Designing a minibinder for a molybdopterin synthase sulfur carrier subunit

The target is the molybdopterin synthase sulfur carrier subunit from a Gemmatimonadota bacterium.

Target sequence: MSLRVQTLLFAAYRDLAGTGSVEVDLRDGATVADLVSALRSRGGGFARLPEQPAVAVNHRYARPDRPLSAGDEVALIPPVAGG

Starting binder sequence: MMSREEIINEIAKIAGEVIKELKEAKDEEEVRQIIVEGLLKIYEILRKNDISDELKSELRSLIAGIFMKYIKKDSGEKGRNYLRALRILEEVIR

The two are predicted to dock like this:
């Protein structure tokens, strides 16, 4: 495992996971999509997270193929009306 | 650590900035980005401070009051965008 990122969870996502923040360890070269998959693989409430949620990295929306760096702050964004 | 008054003032400031930016947003991508920025700024304040349930309720009412003034004045898409922002920002404070 080569990098660690903080993932923020809000509203229903926070309720499902039982926490508003979780540290996720990922392989070097992991993407946003890999992070979401790792979160859902934790089981329990995490498995009920969407497969393709809206994601921000360091306060900016990120595509699923965006590579992550150590220390990145990732947030799963609740649906915004129309999205 | 922020005082109660400082928290209230900062949340009001963030709400005002979201409205100001939404007035000038040109497309859906900008609207979504503006709302995300506001959400995360409010989250940082909540994370850094021990906010009572009473203060949370007060902050939600404050935000609603601020946004409703603009929702009532601006029909159509801008008003819808203000309502979208209000709903998300209230959820962050929940």
């Amino acid at each position: 495992m080569s990098l660690r990122v903080q993932t923020l969870l809000f509203a229903a996502y926070r309720d499902l996971a039982g926490t508003g923040s979780v540290e996720v360890d990922l392989r070097d070269g992991a993407t946003v999509a890999d992070l979401v998959s790792a979160l859902r693989s934790r089981g329990g409430g995490f498995a009920r997270l969407p497969e393709q949620p809206a994601v921000a990295v360091n306060h900016r929306y990120a595509r699923p193929d965006r590579p992550l760096s150590a220390g990145d702050e990732v947030a799963l964004i609740p649906p915004v009306a129309g999205g | 650590m922020m005082s109660r008054e400082e928290i209230i003032n900062e949340i009001a400031k963030i709400a005002g900035e979201v409205i100001k930016e939404l007035k000038e947003a040109k497309d859906e991508e900008e609207v979504r980005q503006i709302i995300v920025e506001g959400l995360l700024k409010i989250y940082e304040i909540l994370r850094k401070n021990d906010i009572s349930d009473e203060l949370k309720s007060e902050l939600r009412s404050l935000i609603a009051g601020i946004f409703m003034k603009y929702i009532k004045k601006d029909s159509g898409e801008k008003g819808r965008n203000y309502l979208r922002a209000l709903r998300i920002l209230e959820e962050v404070i929940r």

All structures and binding effects here come from computation, so experiments might tell a different story.

The first design carries R84I, in the binder's fourth helix, and the predicted effect is neutral. Arg84 lies against the target's Val80 and Ala81, while isoleucine reaches only Val80. Neither the positive charge nor the contact with Ala81 seems to matter much, and the starting binder remains the parent sequence.

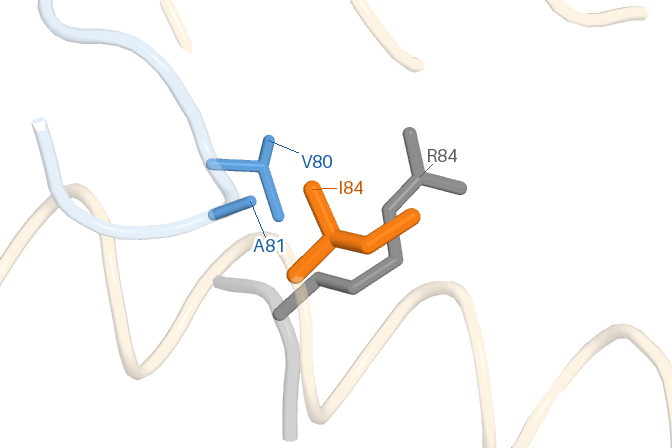
R84I near the target's Val80 and Ala81, with the old side chain in gray, the new one in orange and target residues in blue. Each close-up shows one of several predicted models, with close polar atoms joined by dashes; the text goes by what most predictions agree on, which may be fewer bonds.

E28V, in the second helix, leaves predicted binding about where it was. Neither glutamate nor valine makes a lasting contact with the target, so trading a charge for a small hydrophobic group has little to act on.

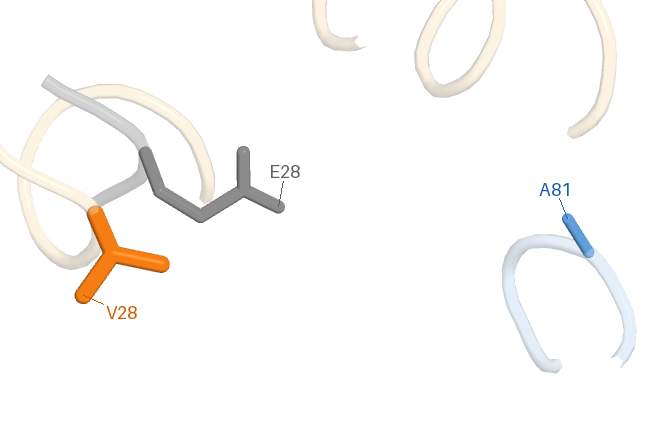
E28V, shown with the target's Ala81.

Next comes E91Q, in the fourth helix, with no appreciable predicted effect. Glutamine has nearly the same shape as glutamate but no charge, and it rests against the target's Ala11 just as Glu91 does. The mutation is not kept.

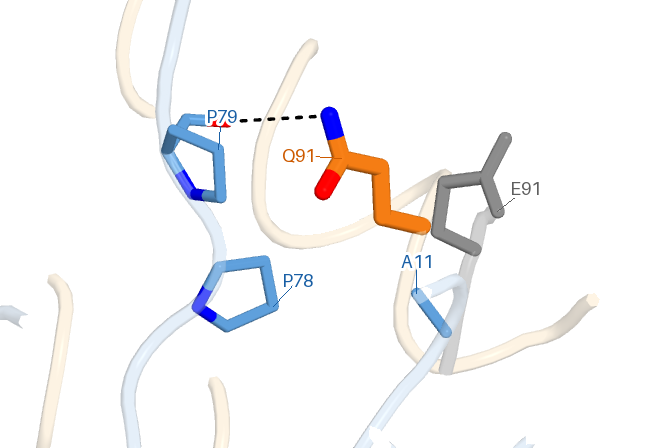
E91Q beside the target's Ala11, Pro78 and Pro79.

With E91L at the same position, the predicted effect is again neutral. Leucine also touches the target's Ala11. Alanine offers only a methyl group to lean on, which may be why a more hydrophobic partner gains nothing.

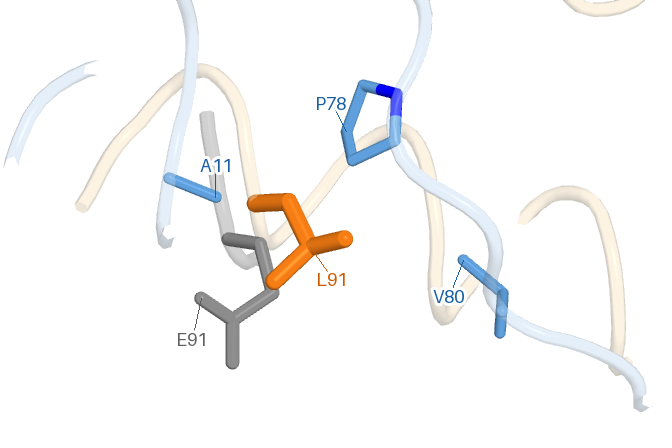
E91L beside the target's Ala11, Pro78 and Val80.

E24K reverses a charge in the first helix and makes no real difference to the prediction. The position sits away from the interface, and neither side chain engages the target.

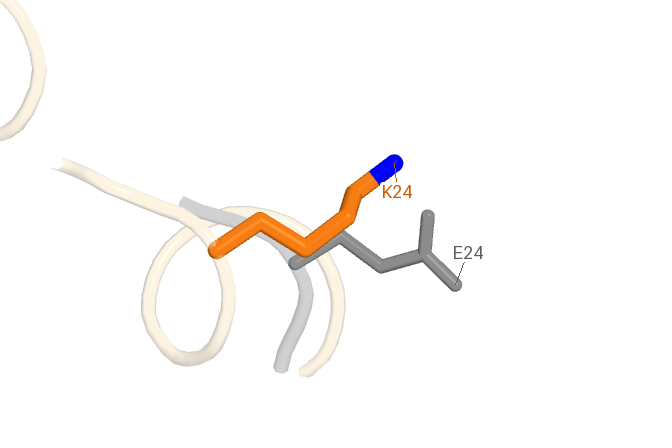
E24K, with no target residue near enough to be drawn.

For R94D, at the binder's C-terminal tip, the predicted effect is roughly neutral. Arg94 only grazes the target's Arg14. An aspartate could in principle pair with that arginine, but this design's placement on the target is too uncertain to say whether it does. The parent sequence keeps Arg94.

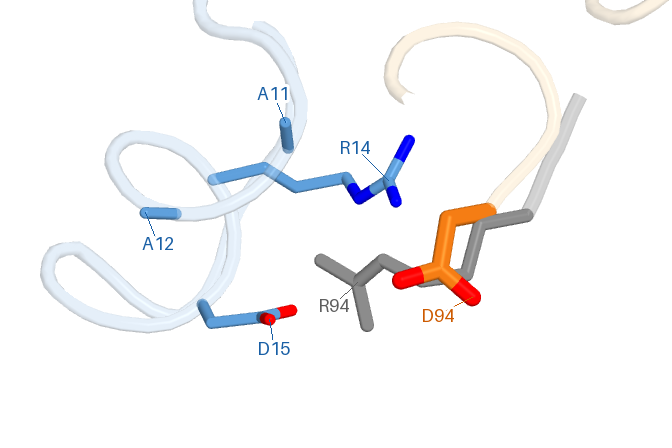
R94D near the target's Ala11, Ala12, Arg14 and Asp15.

The predicted effect of L40N, in the second helix, is negative. In the parent sequence, Leu40 nestles against the rings of the target's Phe10 and His59. The mutant has no reliable modelled position, so its contacts are unknown. A likely explanation is that asparagine's polar amide is a poor substitute for leucine's hydrocarbon against these rings.

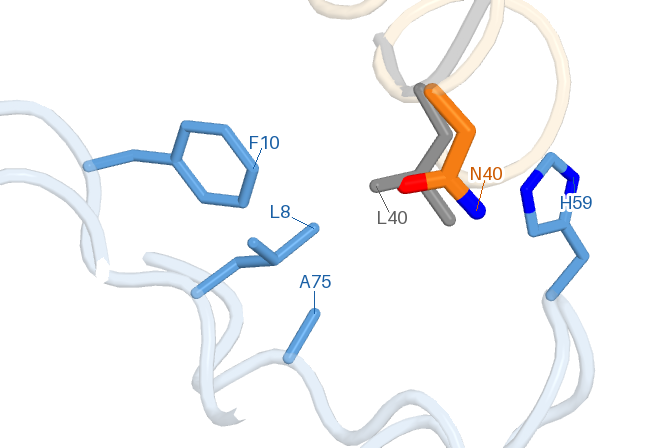
L40N overlaid on the parent's pose, with the target's Leu8, Phe10, His59 and Ala75.

E91F also has a negative predicted effect. The glutamate's contact with the target's Ala11 gives way to a complex that cannot be modelled with confidence. Since glutamine and leucine are tolerated here, the bulk and rigidity of the ring are more plausible causes than the loss of charge.

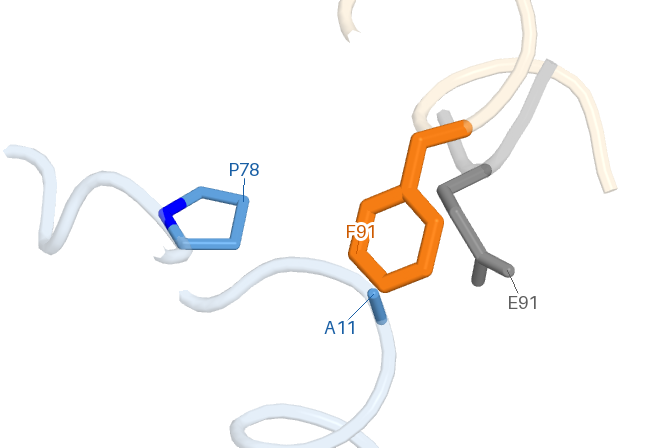
E91F beside the target's Ala11 and Pro78.

R32M changes the second helix, and the predicted effect is positive. Both arginine and methionine lie against the target's Tyr61, but methionine offers the ring a flexible, nonpolar chain with no charge to keep solvated. The interface also shifts elsewhere. The binder's Val36 picks up the target's Ala56, Ile88 reaches the target's Ile77, and Glu91 meets the target's Pro78, while Leu40 loses the target's Phe10. The gain may come partly from this altered seating. This design becomes the parent sequence.

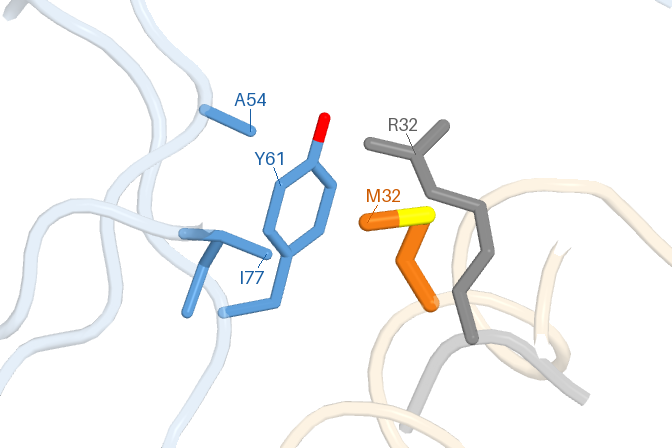
R32M with the target's Ala54, Tyr61 and Ile77.

For L39R, further along the second helix, the predicted effect is strongly negative. Leu39 of the parent sequence sits against a hydrophobic patch formed by the target's Phe10, Ile77 and Pro78. With arginine, no dependable arrangement of the two proteins emerges. Burying a charge among nonpolar side chains is costly, and that is probably the trouble here.

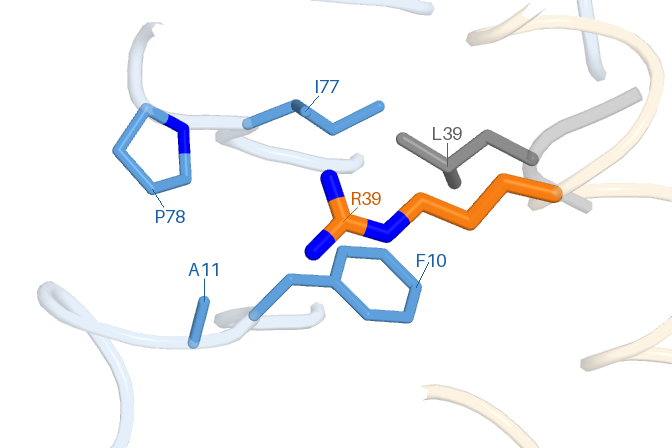
L39R with the target's Phe10, Ala11, Ile77 and Pro78.

I88L moves a single methyl branch in the fourth helix, and its predicted effect is negative. Ile88 touches the target's Ile77 and Val80, whereas leucine keeps Val80 and exchanges Ile77 for Pro78. Meanwhile the binder's Leu39 and Glu91 both lose contact with that proline. The two isomers are similarly hydrophobic, so shape appears to matter: leucine may displace its neighbors from the target's loop.

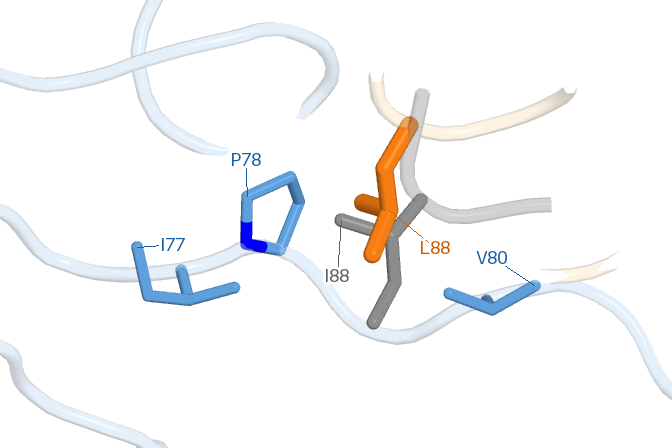
I88L with the target's Ile77, Pro78 and Val80.

E91H comes out negative in the prediction. Histidine touches the target's Ala11 and Pro78, as glutamate does in the parent sequence. Elsewhere, the binder's Leu40 regains the target's Phe10 and Ile88 loses the target's Ile77. These changes do not clearly explain the result, though together with E91F it suggests that rings fit poorly at this position.

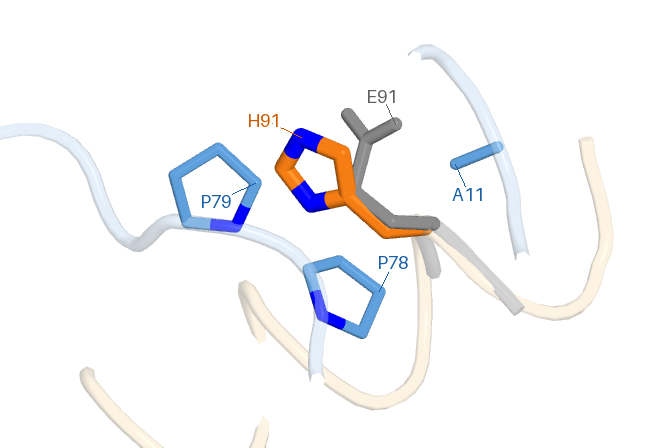
E91H beside the target's Ala11, Pro78 and Pro79.

A positive effect is predicted for L39F. Phenylalanine meets the same target residues as leucine, Phe10, Ile77 and Pro78, and its broad ring probably covers them more fully. Aromatic rings pair well with each other and with proline. The design gains even though the binder's Gln33 loses a hydrogen bond to the backbone of the target's His59, and Val36 slips away from the target's Ala56 and His59. Phe39 joins Met32 in the parent sequence.

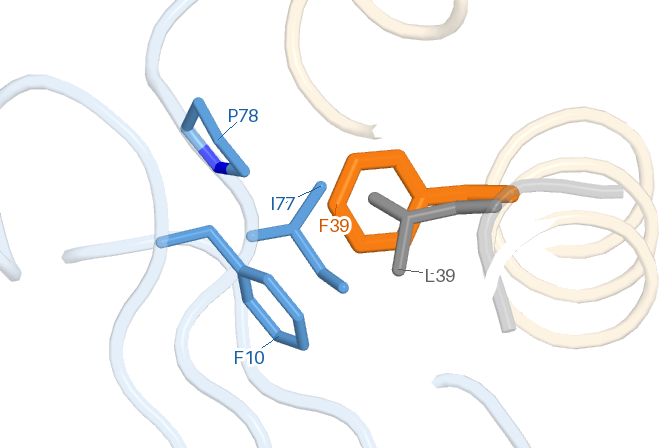
L39F with the target's Phe10, Ile77 and Pro78.

E91Q is now tried on this parent sequence, and the predicted effect is positive. Glutamine keeps the contacts with the target's Ala11 and Pro78 and adds a hydrogen bond to the backbone of the target's Pro79. Its amide can donate a hydrogen to a backbone carbonyl, which a charged glutamate cannot. The same mutation was neutral in the starting binder, where this bond did not form, so Met32, Phe39 or both may have brought the position within reach. Gln91 is carried forward.

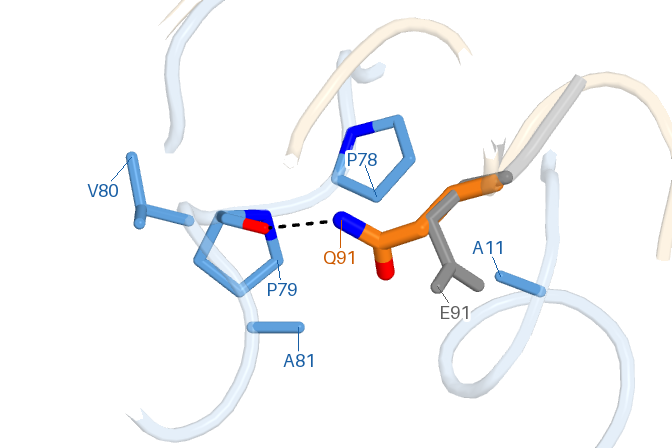
E91Q beside the target's Ala11 and its loop from Pro78 to Ala81.

Y43K, in the second helix, has a strongly negative predicted effect. Tyr43 spans the target's Leu8, on a strand, and Phe10, in the following loop. Lysine holds on to Phe10 alone and brings a positive charge close to the target's Arg14. The binder's Leu40 regains the target's Phe10, and Glu44 is no longer near the like-charged Glu73 of the target, but these changes do not compensate. Lost hydrophobic coverage and new repulsion probably both contribute.

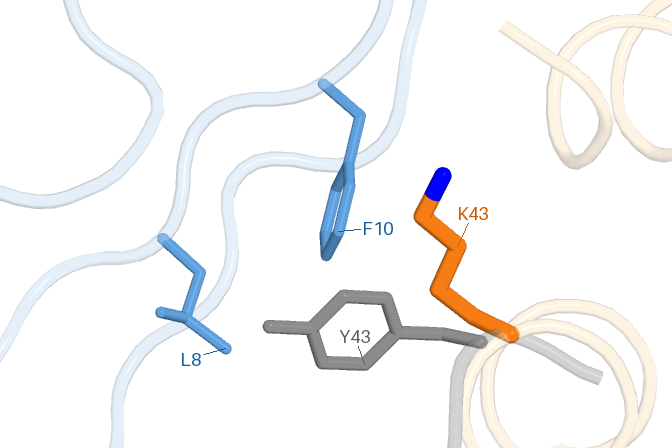
Y43K with the target's Leu8 and Phe10.

The prediction hardly moves with R87E, in the fourth helix. Arg87 leans on the target's Val80, while glutamate only brushes Val80 and Ala81. Neither has a charged partner here, and the contact seems peripheral. The parent sequence is unchanged.

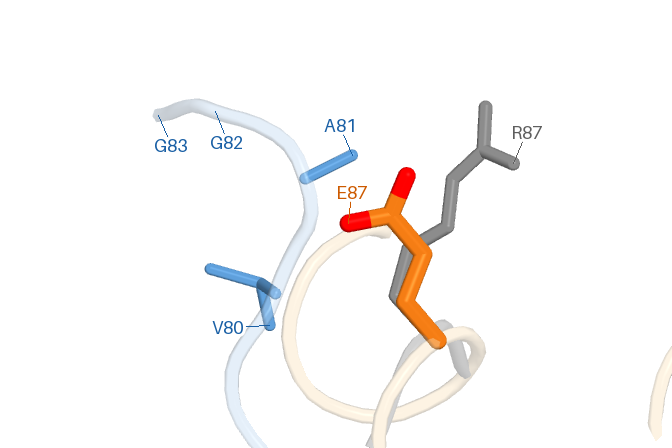
R87E beside the target's Val80, Ala81, Gly82 and Gly83.

Q33N shortens a second-helix side chain by one carbon, with a neutral predicted effect. Gln33 lies along the target's Arg60 and hydrogen bonds to the backbone of the target's Tyr61. Asparagine preserves that bond but rests on Tyr61 instead of Arg60. The binder's Val36 gains the target's Ala56 and Arg60, Glu37 forms a salt bridge with that arginine, and Arg84 lets go of the target's Val80. The extra contacts bring no net benefit, and Gln33 stays.

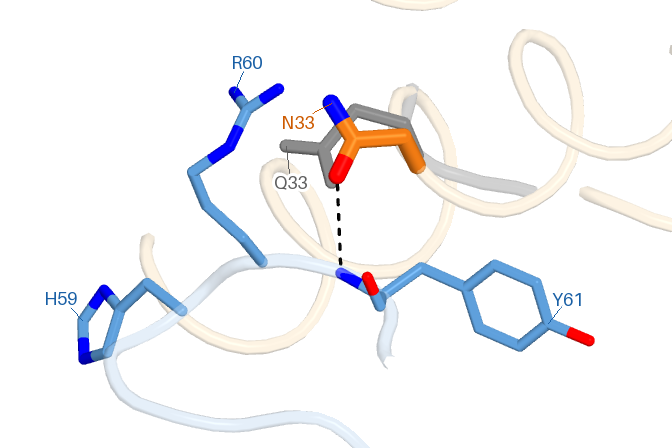
Q33N with the target's His59, Arg60 and Tyr61.

With Y43V, the predicted effect is negative. Valine still touches the target's Phe10 but no longer reaches Leu8, and the design falls behind even though the binder's Glu44 again moves clear of the target's Glu73. Both replacements for Tyr43 lose Leu8, which suggests that the breadth of the ring matters. Valine's smaller penalty fits with its adding no charge near the target's Arg14.

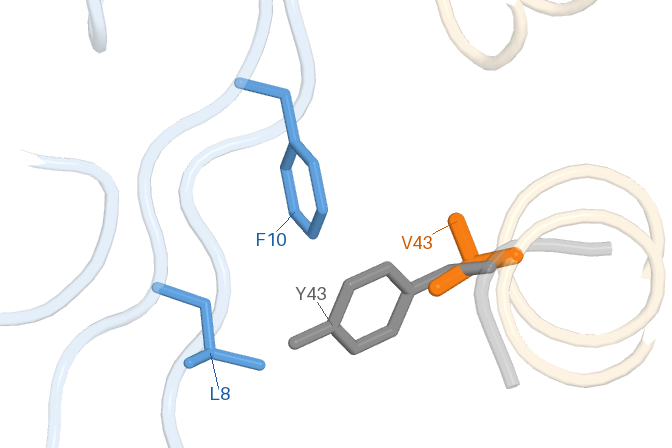
Y43V with the target's Leu8 and Phe10.

The best design overall combines R32M, L39F and E91Q. Its predicted binding is far better than that of the starting binder, and its interface is modelled with confidence.

Final binder sequence: MMSREEIINEIAKIAGEVIKELKEAKDEEEVMQIIVEGFLKIYEILRKNDISDELKSELRSLIAGIFMKYIKKDSGEKGRNYLRALRILEQVIR

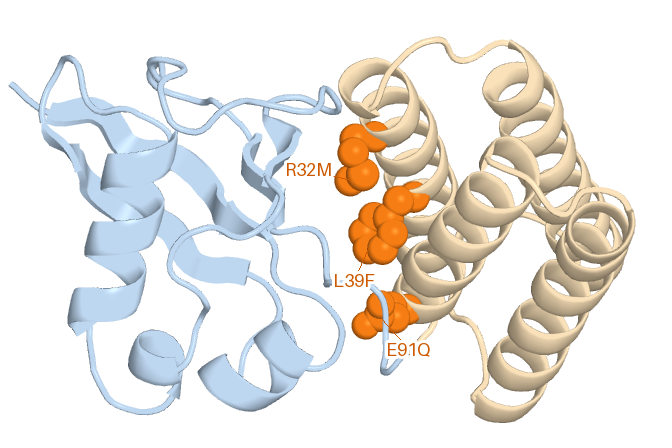
The final complex, with the target in pale blue, the binder in pale orange and the side chains that differ from the start as orange spheres.

The predictions favor a binder whose second helix covers the target's hydrophobic surface. Binder position 39 does best with phenylalanine against the target's Phe10, Ile77 and Pro78, and position 43 with a broad side chain such as tyrosine across Leu8 and Phe10. Leucine suits position 40, by the target's His59. Around the target's Tyr61, methionine is preferred to arginine at binder position 32, Val36 adds nonpolar contact, and either glutamine or asparagine at position 33 can bond to the backbone. The final model also pairs the binder's Glu29 with the target's Arg63, though no mutation tests that salt bridge.

On the fourth helix, the predictions favor isoleucine over leucine at position 88, beside the target's Val80, and glutamine at position 91, provided it can reach the backbone of the target's Pro79. Binder positions 24, 28, 84 and 87 tolerate the changes tried, as does 94 with less certainty. The changes to avoid are a positive charge at binder position 39 or 43, a small side chain at 43, a polar one such as asparagine at 40, and an aromatic ring at 91.